Side-chain changes in a minibinder against an IrrE N-terminal-like domain

The target is an IrrE N-terminal-like domain-containing protein from Aneurinibacillus thermoaerophilus.

Target sequence: MDIEQQVKKLVKKYNTICPFELADYVKVHVRYCDLPANVFGLYKRVNKQSFIVLNQNHNYIIQRFTCAHELGHRFLHRALGYFFIEEHTLFQPGRYEREANHFAVMLLTHNAEMIEGETIEQFYARHGIPKEIIGKI

Starting binder sequence: QSKSFSPESLKAFRDAIRVSRKFQEFRENGEDKETLEEIRKEAKKVKKELEEALKKGDGKNAEGLELAISLIEDVLEKLDKIEKEKFLN

All structures and effects on binding described here come from computational prediction, not from experiment.

Round 1 tests F5L, and predicted binding is far weaker than for the starting design, which is retained. In the binder's N-terminal loop, F5 rests against target D34, L35 and P36. Leucine loses D34, and binder E28 loses its hydrogen bond to the target R95 backbone. This loop probably needs the broad face of an aromatic ring.

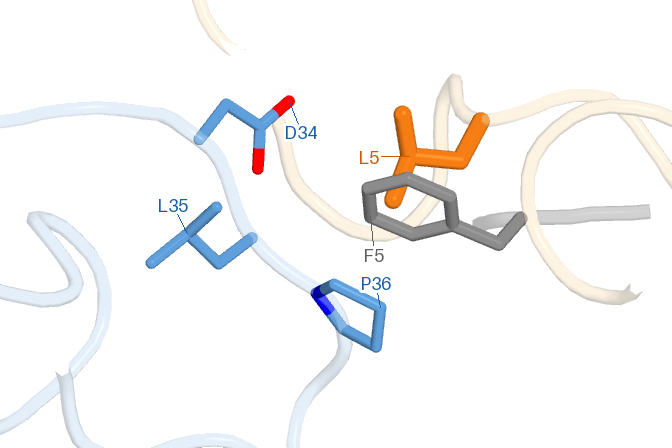
F5L beside target D34, L35 and P36, with the old side chain gray, the new one orange and target residues blue. Here and below, any dashes link polar atoms that lie close in one sampled model; the text counts only contacts that most of the models share.

Once F5W, S20N and R27L are introduced in round 2, the modelled interaction strengthens, and this becomes the best design so far. W5 covers target L35 and P36. In helix 1, N20 only grazes the target, as serine did, while L27 settles against target L80 and F13 gains target V39. Added nonpolar contact may explain the gain, but no single change can be credited.

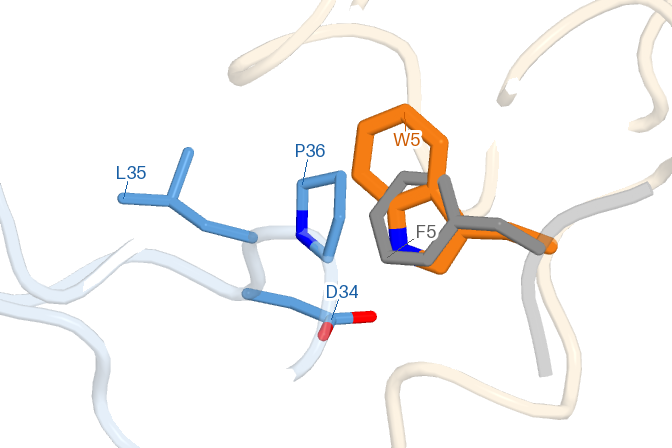
F5W with target D34, L35 and P36.

With S2N and S70H in round 3, we see steady predicted binding, and neither is kept. N2 hydrogen-bonds to the target A37 backbone, binder S4 bonds to target D34, and H70 in helix 3 brushes target Y82. Such peripheral bonds may merely replace bonds to water.

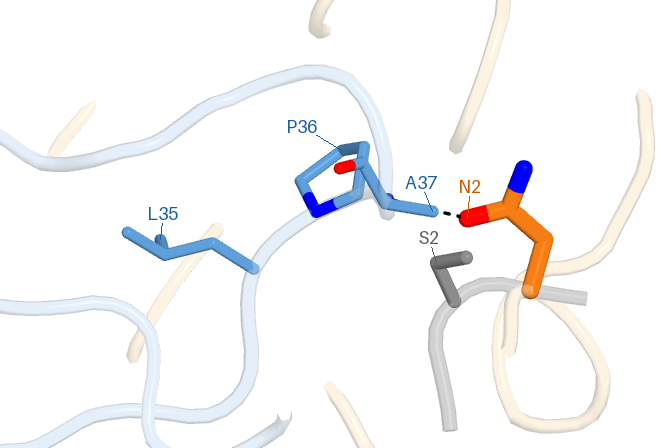
S2N near target L35, P36 and A37.

If E63I and L71Y go ahead in round 4, the best design so far is expected to remain the better binder. Both lie in helix 3. I63 touches target C33 as glutamate did, and Y71 reaches target Y82 and F84, where leucine had no stable contact. These contacts do not explain the loss, and the pair is dropped.

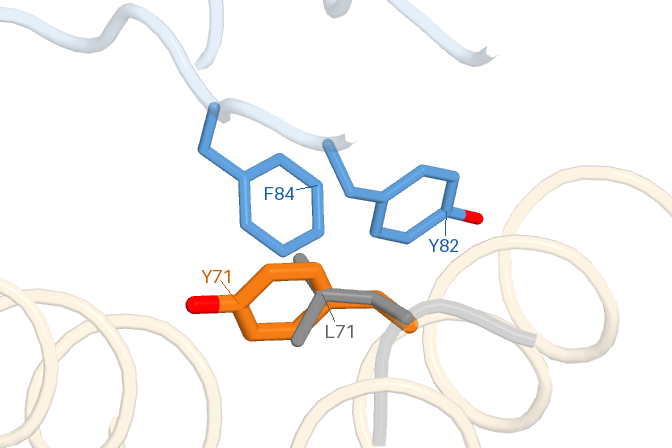
L71Y with target Y82 and F84.

In round 5, computed binding for Q1I seems level with the best design so far, which stands. The binder's first residue trades a glancing contact with target N57 for one with A37, and probably lies too far out to matter.

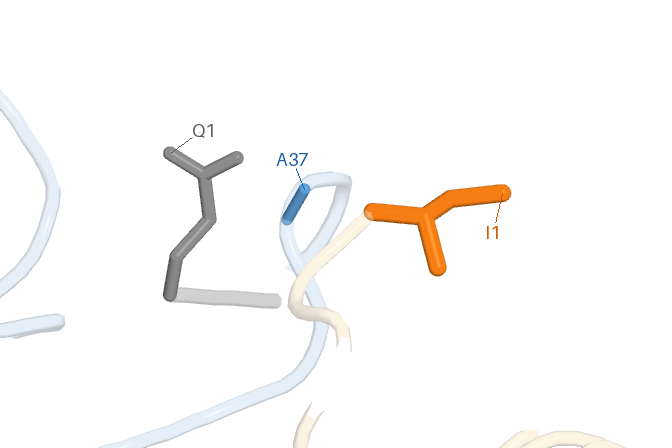
Q1I near target A37, with the old binder superimposed on the new pose.

Once D74A is introduced in round 6, the predicted interaction persists about unaltered, and the change is set aside. In helix 3, aspartate skims target L80 and G81, whereas alanine meets Y82. The charge appears dispensable at this stage.

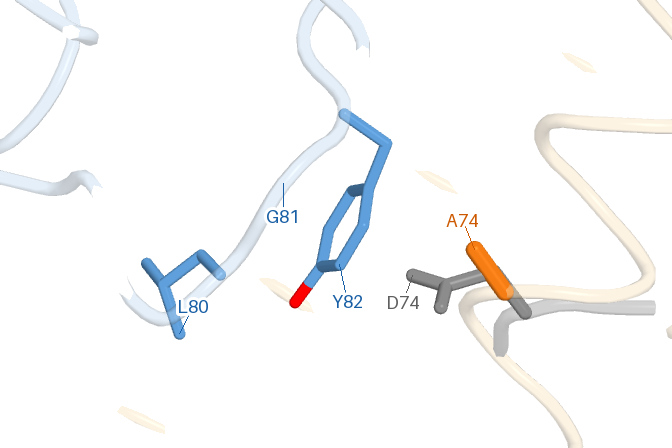
D74A with target L80, G81 and Y82.

Round 7 introduces Q1S, W5Y and F13W, and modelled binding holds steady, so none is adopted. The S1 backbone and S4 hydrogen-bond to target D34, and Y5 bonds to that residue's backbone while still covering L35 and P36. W13 keeps the phenylalanine's partners and adds target F84. Together, these extra contacts bring no evident benefit.

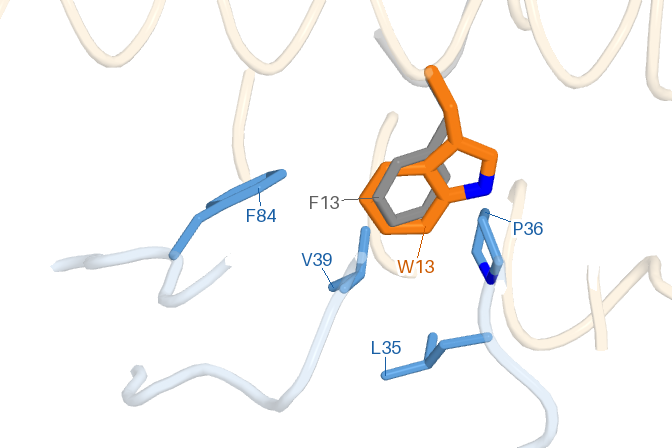
F13W among target L35, P36, V39 and F84.

With Q24W and D74N in round 8, the best design so far is matched in predicted binding and stays in place. In helix 1, W24 leaves the glutamine's partner, target Y96, for L80 and F83, while N74 meets target Y82. The tryptophan may simply exchange one contact surface for another.

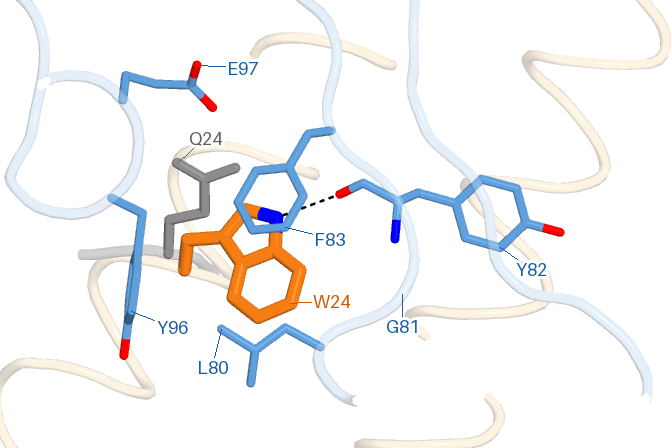
Q24W with target L80, Y82, F83 and Y96.

Predicted binding for S4D in round 9 is level with the best design so far, and serine stays. Neither residue holds a lasting target contact from this loop position, which fits the lack of effect.

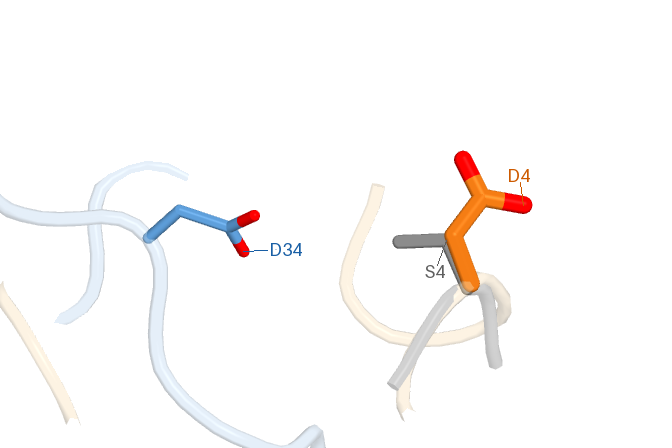
S4D near target D34.

Once S2F and Q24Y are made in round 10, the computed interaction is essentially unchanged, and both are discarded. F2 makes no lasting contact. Y24 keeps target Y96, adds L80 and Y82, and hydrogen-bonds to the G81 backbone, while binder R21 forms a salt bridge with target E87. The contacts do not explain why this richer interface fares no better.

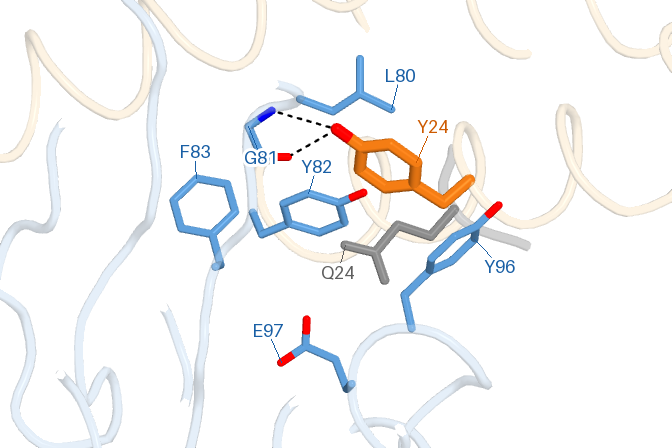
Q24Y with target L80, G81, Y82 and Y96.

If we introduce L67A in round 11, we see tighter predicted binding and a new best design so far. In helix 3, leucine touches target C33, L42, K44 and V53, whereas alanine retains only L42. Elsewhere, binder S4 and W5 gain contact with target D34, and A16 meets target F83. The smaller side chain plausibly lets the binder seat better against the target's strands.

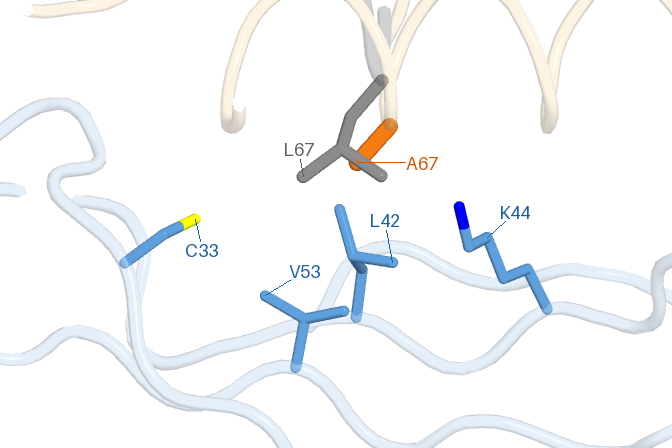
L67A facing target C33, L42, K44 and V53.

If A16V and E63S go ahead in round 12, the best design so far is predicted to bind far better, and it is retained. V16 in helix 1 still touches target F83, but S63 gives up a salt bridge with target R31. Binder S4 and W5 lose hydrogen bonds to target D34, although N61 gains one, and F13 leaves target V39. Crowding by the branched valine, the lost charge pair, or both could be responsible.

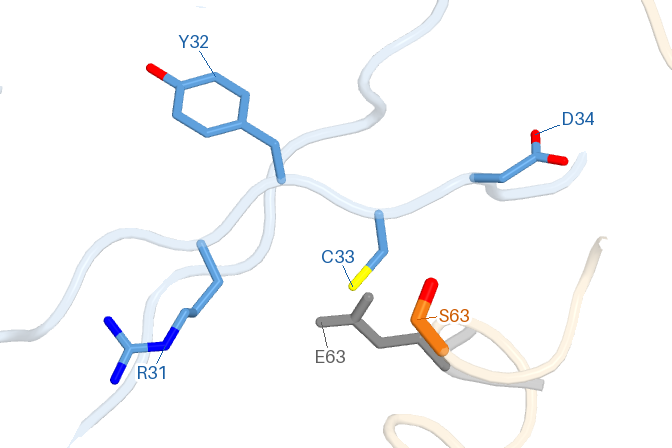
E63S with target R31, C33 and D34.

In round 13, modelled binding with R18F and L71V is level with the best design so far, and the pair is not kept. F18 in helix 1 touches target F91, as arginine did. V71 holds target G81 and F83 but releases L42 and Y82, while binder L27 and E31 engage target R78. Gains and losses may cancel.

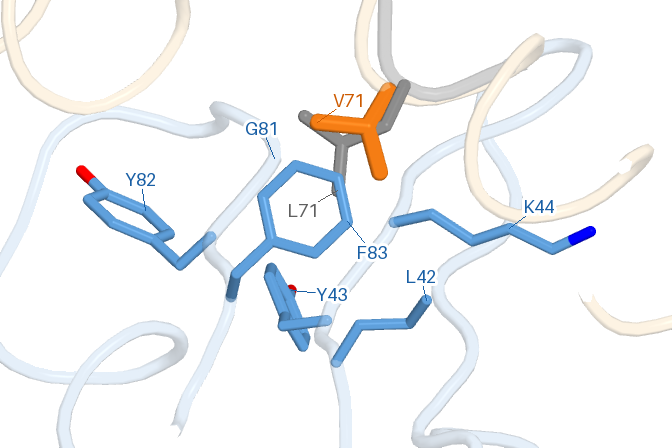
L71V with target L42, G81, Y82 and F83.

Once S2N, A16L and V75M are introduced in round 14, the predicted interaction weakens, and all are dropped. N2 bonds to the target A37 backbone in place of serine's bond to D34, and M75 in helix 3 reaches target Y82. The binder shifts: L16 and I17 move from target F83 to F84, and F13 also loses F83. Bulk at position 16 may displace helix 1, though the companion changes leave this uncertain.

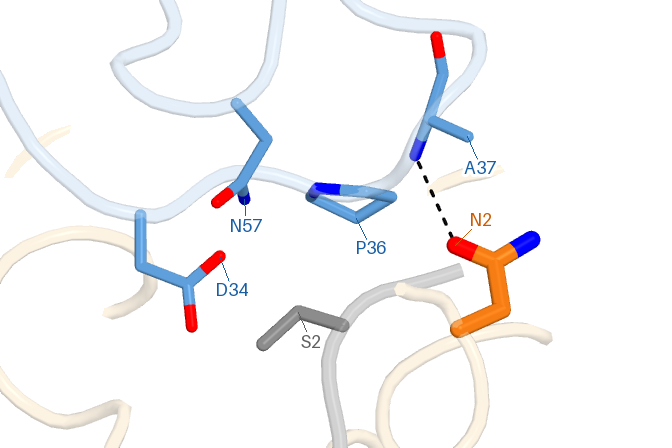
S2N near target D34, P36, A37 and N57.

Round 15 combines L71V with K78D, and we see tighter computed binding, making this the best design so far. V71 keeps target L42, G81 and F83. Further along helix 3, lysine hydrogen-bonds to the target A79 backbone, whereas aspartate bonds to the L80 backbone and lies against both residues. Binder D74 gains a bond to the target R45 backbone, S70 meets target K44, and L27 moves from target L80 to Y96. L71V brought no gain alongside R18F, which hints at a role for D78 without isolating it.

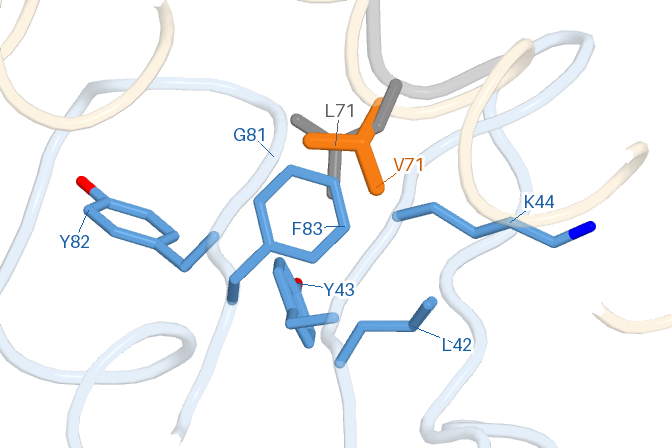
L71V with target L42, K44, G81 and F83.

If F23Y and D78P go ahead in round 16, the best design so far remains the stronger predicted binder and is kept. Y23 in helix 1 reaches target L80, but P78 has no stable contact, and binder E77 loses L80. Proline cannot reproduce the aspartate's hydrogen bond and may distort the helix, although the tyrosine could also contribute.

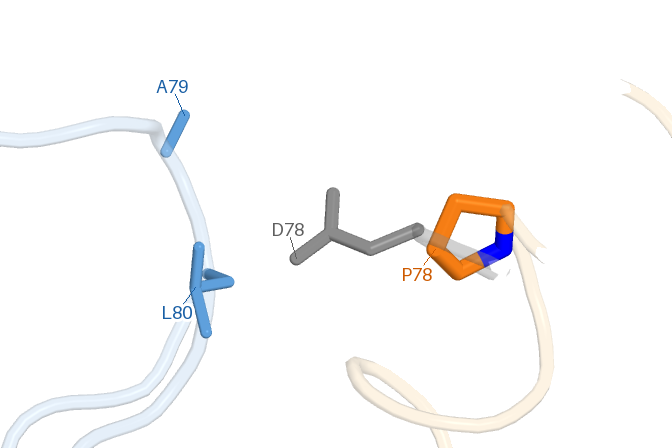
D78P near target A79 and L80.

Predicted binding for D78T in round 17 is weaker than for the best design so far, so aspartate stays. Threonine touches target L80 but loses A79 and the backbone hydrogen bond. Binder L27, S70 and V71 also part from target Y96, K44 and L42, respectively. This single change suggests that the carboxylate, a good acceptor for a backbone amide, helps hold the binder in position.

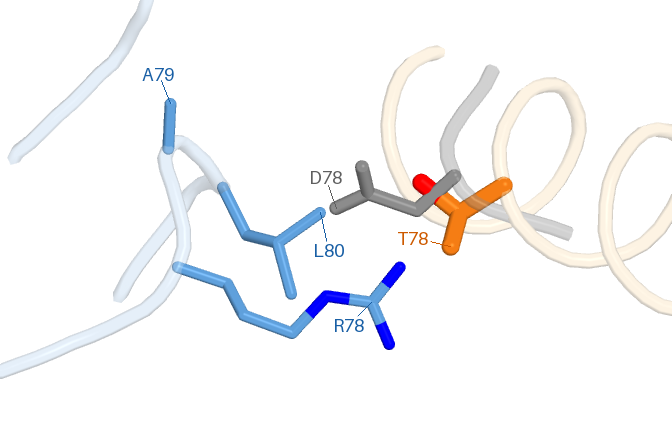
D78T with target R78, A79 and L80.

Once W5Y is introduced in round 18, the modelled interaction persists at about the same strength, and tryptophan is retained. Tyrosine covers the same target D34, L35 and P36 and bonds to the D34 backbone, while binder F13 loses target V39. Either ring appears to suit this loop.

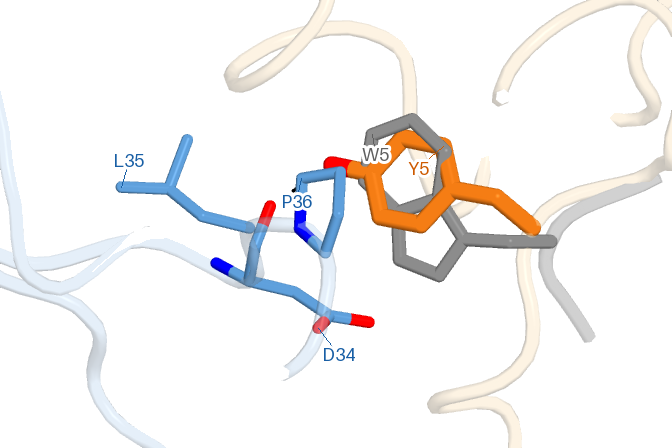
W5Y with target D34, L35 and P36.

With W5F and A16M in round 19, we see far looser predicted binding, and neither is carried forward. F5 preserves the loop contacts, but M16 no longer holds target F83. Binder F13 and I17 lose F83 too, and F13 also loses target V39. This again suggests that position 16 has little room, though the smaller ring at position 5 may share the blame.

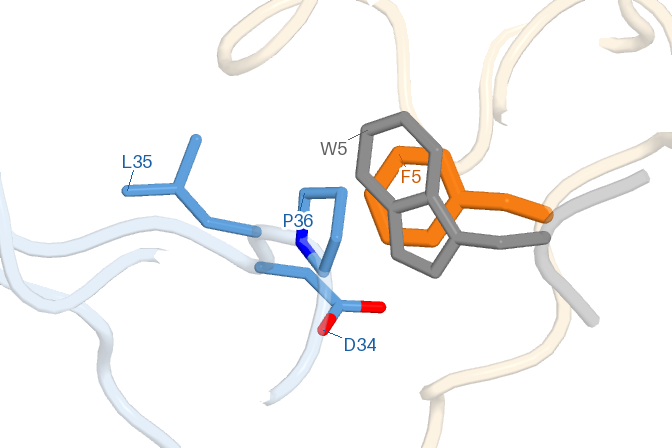
W5F with target D34, L35 and P36.

The best design overall is that of round 15, carrying F5W, S20N, R27L, L67A, L71V and K78D. It is predicted to bind far better than the starting design, with a confidently modelled interface.

Final binder sequence: QSKSWSPESLKAFRDAIRVNRKFQEFLENGEDKETLEEIRKEAKKVKKELEEALKKGDGKNAEGLEAAISVIEDVLEDLDKIEKEKFLN

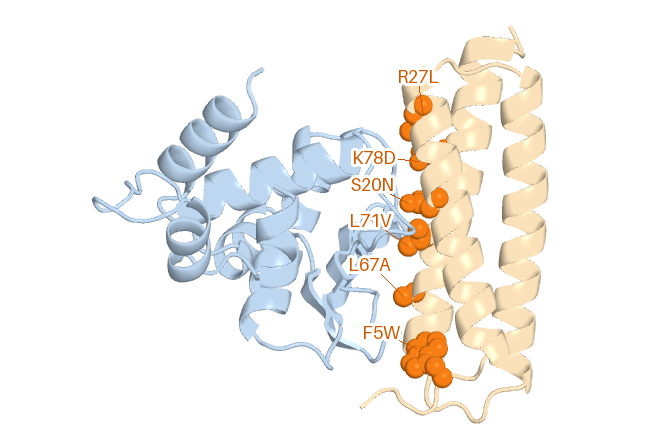
The final complex, with the target pale blue, the binder pale orange and side chains that differ from the start as orange spheres.

Against this target, the predictions favor tryptophan or tyrosine at binder position 5, joining L10 and F13 over the target loop around P36. They favor a close nonpolar fit around target F83, supplied by binder F13, A16, I17, A68 and V71, with N20 bonding to the nearby target G81 backbone. Small residues suit binder positions 16 and 67, and aspartate suits position 78, where it bonds to the target L80 backbone. The best design also retains E63 beside target C33, pairs R21 with target E87, and sets Q24 and L27 against target Y96.

The predictions disfavor leucine at binder positions 5 and 67 and threonine at 78. Larger residues at 16, replacement of E63, tyrosine at 71 and proline at 78 also look best avoided, although each was tried only alongside other changes. Added contacts at the binder's N-terminal tip, or from aromatic residues at position 24, bring no predicted gain.